# A minibinder against an Xcc1710-like domain

The binder covers a surface of an Xcc1710-like domain-containing protein made up of an exposed loop, the helix that follows it and a neighbouring strand. The loop presents aromatic side chains, the helix offers small ones, and the strand carries a glutamate. The 74-residue minibinder meets this surface with its own strands and connecting loops.

Target sequence: MKLQEHQAASLHTITAYGDNWIAVNNQSTEGSLLVMPEGMLQAWRPKQWQDISAEDFQPMIEAKPDLVILGTGAQQRFLHPRLASQIATRGIGLECMATPAACRTYNILMAEGRKVLAALLPMHA

Starting binder: GAKLKLFVFDPNNEVLYMESDGKWVWFVAQRGEYWLAIAPGDDQDNEVQKKLTKKQFKKARKKYKKAFEELAKQ

Backbone model:
Amino acid sequence: MKLQEHQAASLHTITAYGDNWIAVNNQSTEGSLLVMPEGMLQAWRPKQWQDISAEDFQPMIEAKPDLVILGTGAQQRFLHPRLASQIATRGIGLECMATPAACRTYNILMAEGRKVLAALLPMHA
Amino acid sequence: GAKLKLFVFDPNNEVLYMESDGKWVWFVAQRGEYWLAIAPGDDQDNEVQKKLTKKQFKKARKKYKKAFEELAKQ
């Protein structure tokens, strides 16, 4: 058995971020990211705030987290109610904050055992 | 014309929003902070994200929530 329980037991920890990248467990990915403590770790389609559209929330709806932390890039932003309703009508919580705060908040909630999903734009998004 | 809609994102956060002539205004309470946001129409390019005091937020939310409840009775 080559993929051991050690990897399955490892949590996806956000370890760094930069202008156009986010690092999980010290491995960086360019662009925007979706991450959950277990399972999900994948590219997210929007490259910048104004690119976000209704279909971009479908992976979150399917993952059924208790809470989405949306990292808005360098500036604090709040998702338009028309878009936020995509998540809210499914009983999924949503909090929007600048990406540095989103990364810290995600790591805290992950350590508490919460079923959290981080949807992150990088700093220059 | 002006439309008032109340929308609750989750049990611990409450967002009240209003749309008038293609402009959206909404209030957000999150992690001990209180915010006003405004966007022109359906475009997500927000013009304003402005922090409010707790007193300002409670007053505004109460006013819009009351107005929404009155319109829902008609």
């Amino acid at each position: 058995m080559k993929l051991q329980e050690h990897q399955a037991a490892s949590l996806h920890t956000i370890t760094a971020y930069g202008d156009n990248w986010i690092a999980v467990n010290n491995q960086s990915t360019e662009g925007s990211l979706l991450v959950m403590p277990e399972g999900m770790l994948q590219a997210w389609r929007p490259k910048q705030w104004q690119d976000i559209s209704a279909e971009d929330f479908q992976p979150m709806i399917e993952a059924k987290p208790d809470l989405v932390i949306l990292g808005t890039g360098a500036q604090q932003r709040f998702l338009h109610p028309r878009l936020a309703s995509q998540i809210a009508t499914r009983g999924i919580g949503l909090e929007c904050m600048a990406t540095p705060a989103a990364c810290r908040t995600y790591n805290i909630l992950m350590a508490e055992g919460r079923k959290v999903l981080a949807a992150l734009l990088p700093m220059h998004a | 014309g002006a439309k008032l809609k109340l929308f609750v994102f989750d049990p611990n956060n409450e967002v009240l929003y209003m749309e008038s002539d293609g402009k959206w205004v909404w209030f957000v309470a999150q992690r001990g902070e209180y915010w006003l946001a405004i966007a022109p129409g359906d475009d997500q390019d927000n013009e304003v994200q402005k922090k409010l005091t707790k007193k300002q937020f409670k007053k505004a939310r109460k006013k819009y929530k009351k107005a929404f409840e009155e319109l829902a009775k008609q």

All structures and binding effects described here are computed rather than measured. Each variant is made from, and compared with, the best design so far, called the template. Target residues are always labelled as such; all others belong to the binder.

## The strand face and its flanking loops

The first variant combines W26→M and R31→Y. W26, in strand 3, rests against target F78, H80 and P81, while the loop residue R31 touches target T105 and forms a salt bridge with target E95. If both edits are made, the binder is predicted to bind worse. The complex cannot be modelled reliably, so its new contacts are unknown. Losing either the broad ring or the positive charge could be responsible.

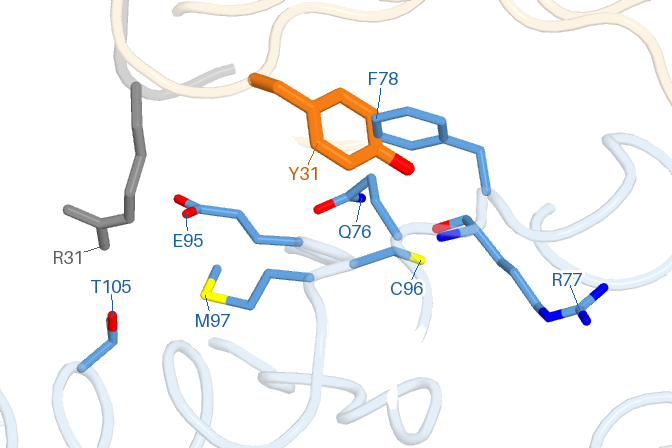
R31→Y overlaid on the template's pose, with the old side chain in gray, the new one in orange and target residues, including F78, E95 and T105, in blue. In every panel, a dashed line is a polar contact in that particular model; the discussion ignores those that don't recur across predictions.

V28→M alters a strand 3 residue that touches target F78. For this variant, the modelled interface binds worse, and no dependable arrangement emerges. A short, branched valine probably suits both the strand and the space beside the ring better than a long, flexible methionine.

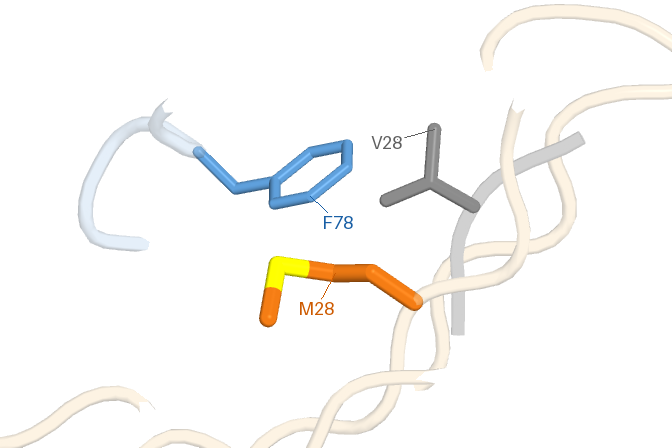
V28→M beside target F78.

Q30→W comes with Q49→E. Q30 lies against target E95 and hydrogen-bonds to the backbone of target C96; Q49, in strand 5, contacts target R77. Applied to the template, the pair is predicted to disfavor binding. The binder's placement becomes uncertain. Tryptophan may be unable to reproduce the amide's hydrogen bond, although the added charge could also matter.

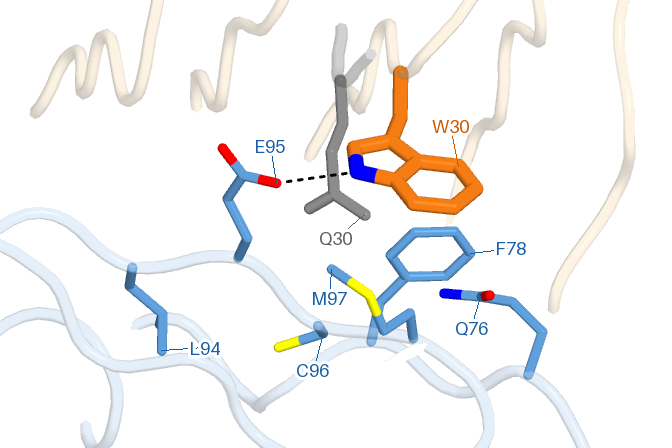
Q30→W near target F78, E95 and C96.

F7→Y and W35→F exchange one aromatic residue for another at two sites. F7, in strand 1, meets target S85 and A88 on the helix, and W35, in strand 4, covers target Q76 and F78. If these edits are made, weaker binding is expected. No trustworthy structure results, but burying a hydroxyl and shrinking a ring are both plausible costs.

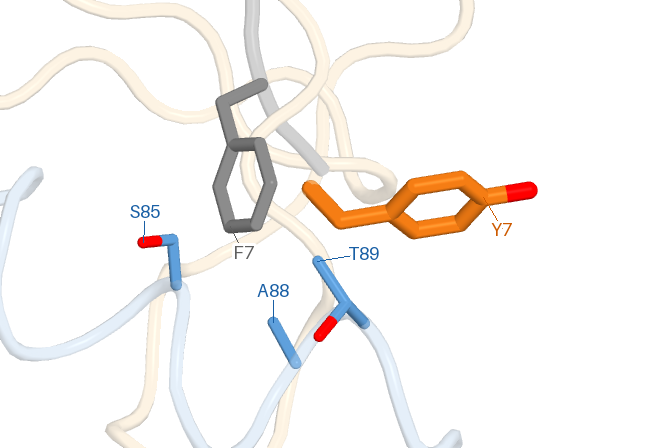
F7→Y superimposed on the template's pose, beside target S85, A88 and T89.

## The loop contacts

R31→E reverses the charge facing target E95, and Q44→S shortens a loop residue that touches target W49 and hydrogen-bonds to it through its own backbone. For this variant, predicted binding is worse. The geometry is unresolved; repulsion between the glutamates is a reasonable explanation, but it cannot be separated from the effect of serine.

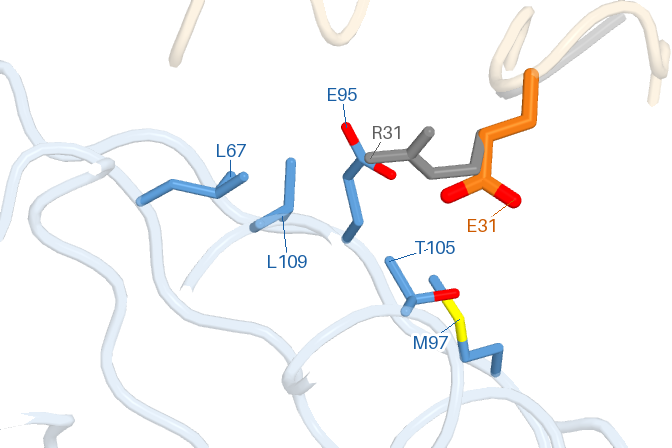
R31→E placed on the template's pose, near target E95, M97 and T105.

R31→S and Q44→E alter the same contacts with target E95, T105 and W49. Applied to the template, they disfavor binding in the prediction, which leaves the binder without a clear position. Serine would not repel target E95, so simply losing the salt bridge may be costly, though E44 could contribute.

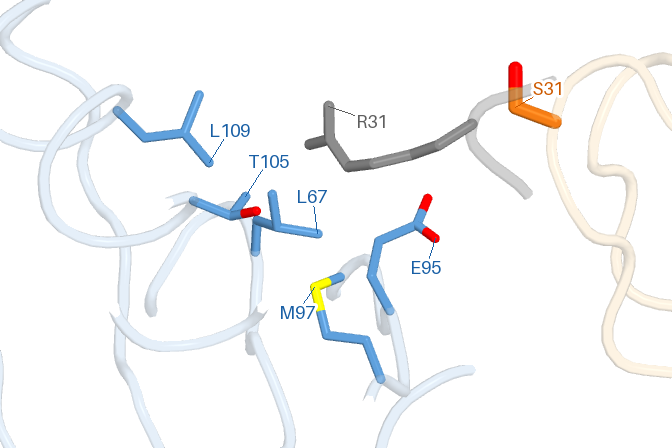
R31→S with target L67, E95 and T105.

A39→L and D45→L place leucines at two marginal contacts: A39, in strand 4, grazes target H80, and the loop residue D45 just reaches target Q50. If both are made, the binder is expected to bind worse. Neither leucine can be located with confidence. Position 39 may lack room, or the loop may prefer a polar residue at 45.

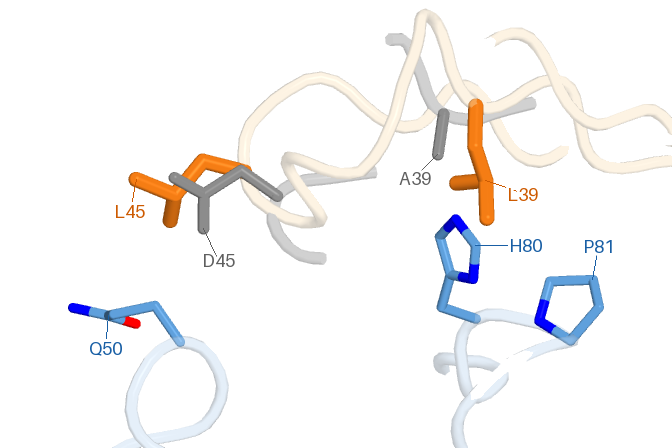
D45→L and A39→L with target Q50, H80 and P81.

R31→I replaces the partner of target E95, while G41→Y changes a loop glycine whose backbone hydrogen-bonds to target H80. For this variant, the computed interface binds worse and is poorly defined. Isoleucine cannot form a salt bridge, and tyrosine may restrict a turn that relies on glycine's flexibility.

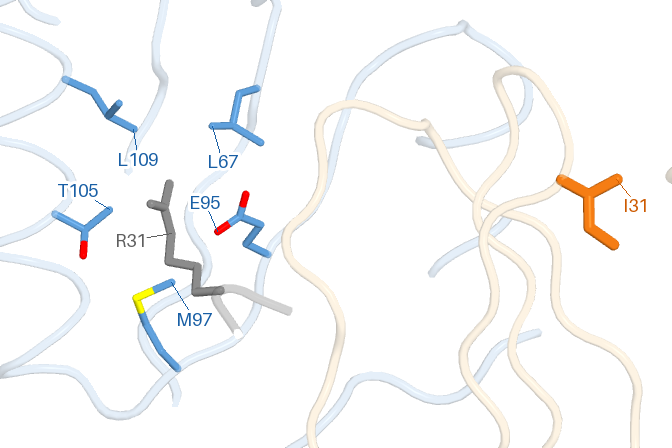
R31→I laid onto the template's pose, near target L67, E95 and T105.

Q30→M removes the amide that bonds to target C96, and D45→L again changes the slight contact with target Q50. Applied together, they are predicted to disfavor binding. No reliable complex is obtained. Methionine's inability to replace that hydrogen bond may matter, but the leucine's share is unknown.

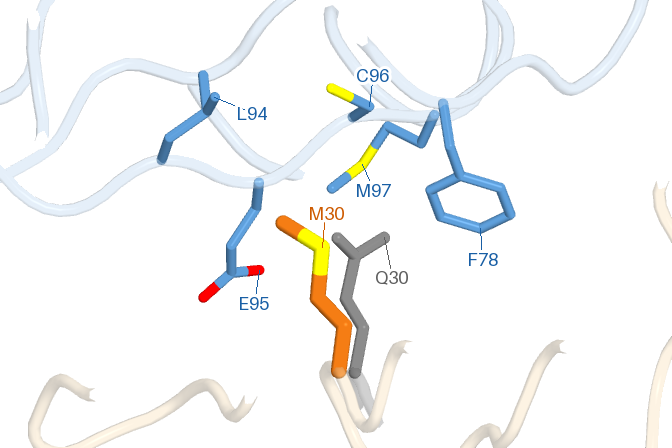
Q30→M overlaid on the template's pose, beside target F78, E95 and C96.

R31→N changes only the residue touching target E95 and T105. If this edit is made, modelled binding is worse, and the docking is again uncertain. Arginine's reach and positive charge are probably what this site needs, a reading consistent with the paired variants carrying tyrosine, glutamate, serine or isoleucine here.

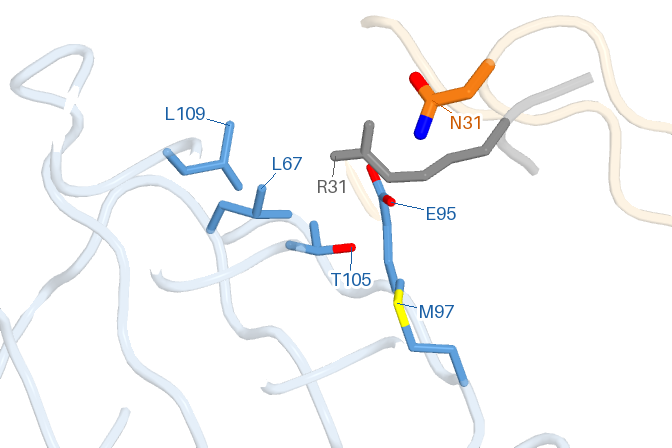
R31→N superimposed on the template's pose, with target E95, M97 and T105.

## Around the target's histidine and helix

G41→P alters the backbone that hydrogen-bonds to target H80. For this variant, the interface is predicted to bind worse, with no settled geometry. Proline lacks a backbone NH and, like tyrosine, disfavors conformations open to glycine, so the loop may no longer present itself to the histidine.

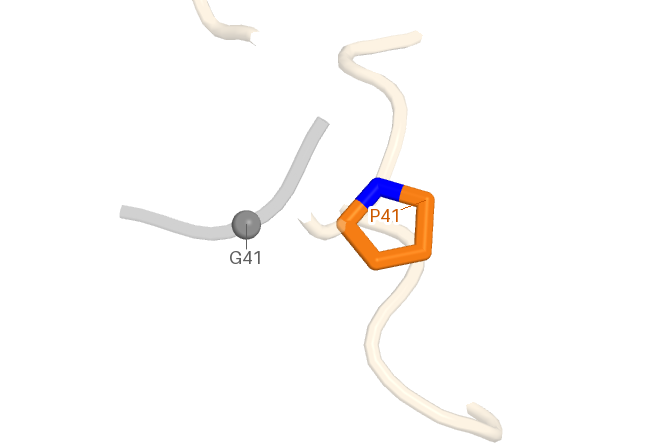
G41→P placed on the template's pose, with no target residue close enough to be drawn.

W24→Q replaces a strand 3 ring that leans on target H80. Applied to the template, it disfavors computed binding. The glutamine's contacts cannot be assigned, but a small polar amide is probably a poor substitute for the flat surface of an indole.

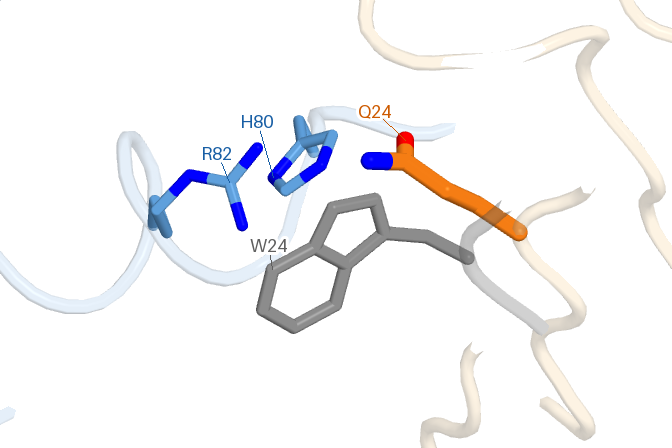
W24→Q near target H80 and R82.

F9→Y adds a hydroxyl to the strand 1 ring facing target A84 and A88, and Q30→M again removes the amide bonded to target C96. If both are made, the binder is predicted to bind worse, so the starting design remains the template. The variant's structure is doubtful. Either a hydroxyl against nonpolar alanines or the missing hydrogen bond could account for the result.

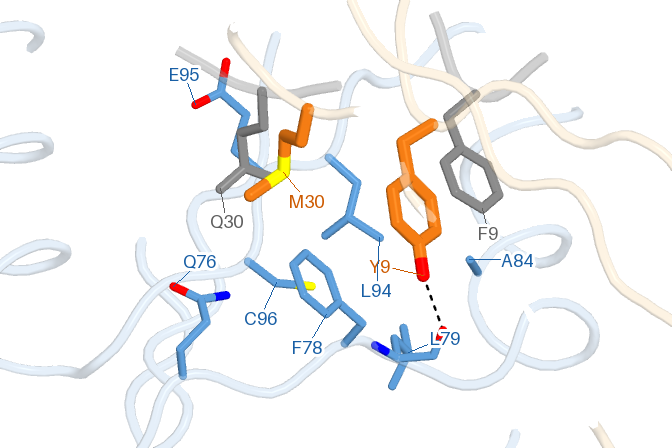
F9→Y and Q30→M with target F78, A84, E95 and C96.

A39→S adds a hydroxyl to the strand 4 residue that grazes target H80. For this variant, the modelled interface binds far better, and it becomes the template. S39 itself still makes only slight contact with the histidine. Elsewhere, W26 leaves target F78 to lie against target L79 and hydrogen-bond to its backbone, while Q30 gains contact with target F78. A small polar residue may let its neighbours settle where leucine would crowd them, although serine's own contacts do not explain so large a gain.

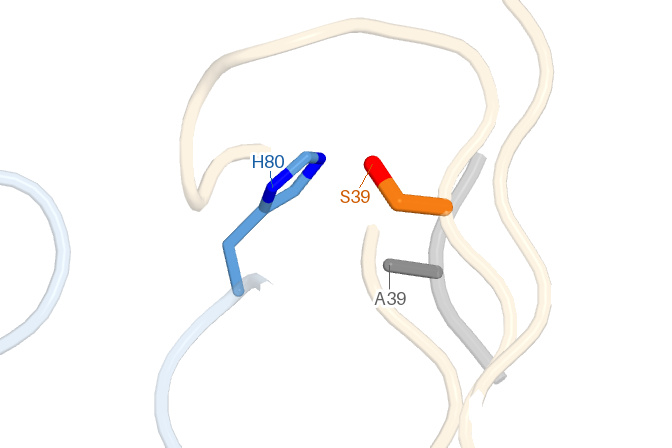
A39→S beside target H80.

## The edge at the target's tryptophan

E47→V replaces a loop glutamate that, in the template carrying S39, hydrogen-bonds to target W49. Applied to this template, the edit is predicted to disfavor binding strongly, and the variant is set aside. V47 has no persistent target contact. Q49 gains a hydrogen bond to the backbone of target Q76, but W26 loses both interactions with target L79, and Q30 parts from target F78. Removing the glutamate's bond may shift the binder across the target loop, at least in this sequence.

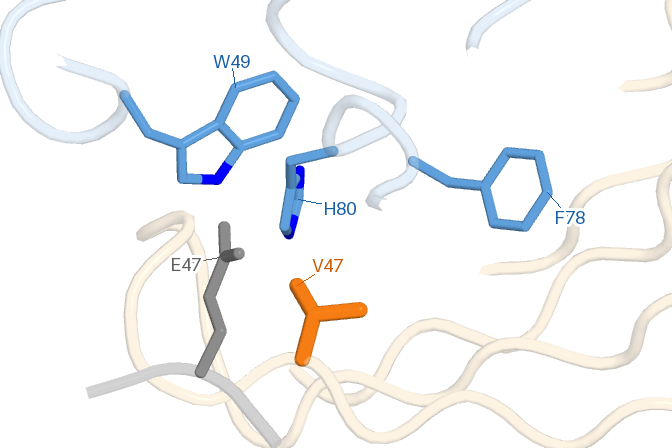
E47→V with target W49, F78 and H80.

Another variant pairs K3→T, at a strand 1 position with no lasting target contact, with E47→V, which again removes the bond to target W49. If both are made, the binder is predicted to bind better, and both join S39 in the template. V47 now brushes target F78. F7 moves from target S85 to target T89, F9 moves from target L94 to target I92, and R31 picks up target T105, while W26 loses its hydrogen bond to target L79. Since valine alone is unfavorable, K3→T makes the difference in this background. It may act indirectly, as threonine suits strands and could adjust the one bearing F7 and F9; its effect without V47 is untested.

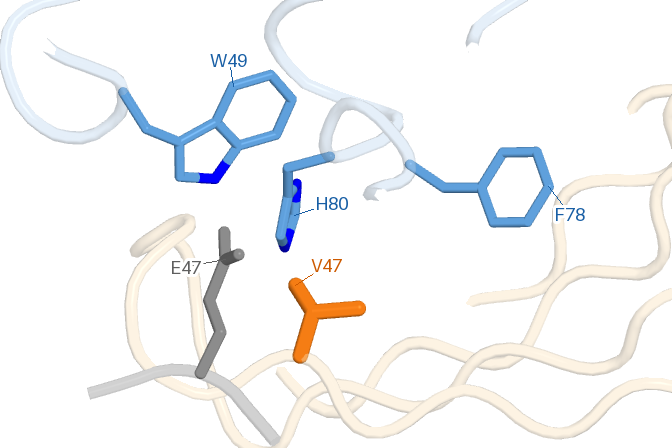
E47→V in the variant that also carries K3→T, with target W49, F78 and H80.

Q44→Y changes a residue that now hydrogen-bonds to the backbones of target W49 and H80 and nestles against target W49, L79 and L83. For this variant, the computed interface binds far worse, and the template stands. Y44 touches target H80 and L83 but makes neither hydrogen bond. D42 trades its backbone bond to target R82 for a salt bridge and D45 gains contact with target Q50, while F7 loses target T89 and R31 loses target T105. Glutamine's amide appears to tie two target segments together in a way tyrosine cannot.

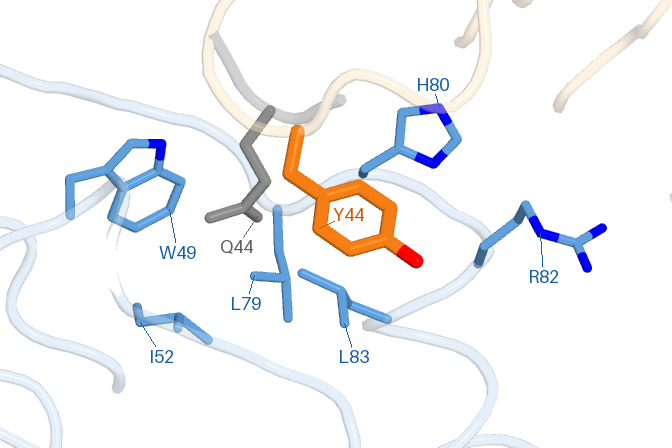
Q44→Y among target W49, L79, H80 and L83.

## The interface as a whole

The best design carries K3→T, A39→S and E47→V. It is predicted to bind far better than the start, and its interface is modelled with confidence.

Final binder: GATLKLFVFDPNNEVLYMESDGKWVWFVAQRGEYWLAISPGDDQDNVVQKKLTKKQFKKARKKYKKAFEELAKQ

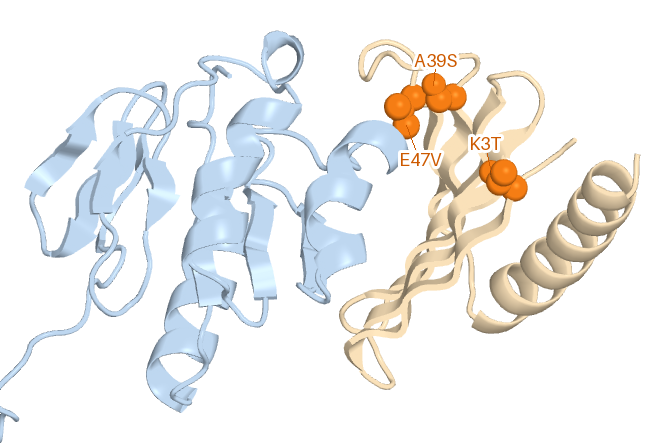
The final complex, with the target in pale blue, the binder in pale orange and side chains that differ from the start as orange spheres.

The predictions favor a nonpolar, largely aromatic face: F7 and F9 around target A88, Y17, W24 and W26 over the target H80–P81 segment, and compact V28 with W35 against target F78. Polar anchors surround it. Arginine at 31 pairs with target E95, glutamines at 30, 44 and 49 hydrogen-bond to the target backbone, and glycine at 41 offers its own backbone to target H80. Single edits support W24, V28, R31, G41 and Q44 most directly; the others rest on paired edits or modelled contacts.

At the margins, the predictions favor a small serine at 39, and valine at 47 only alongside threonine at 3. They disfavor removing the charge at 31 or the ring at 24, lengthening the side chain at 28, stiffening the loop at 41, and exchanging the amide at 44 for aromatic bulk.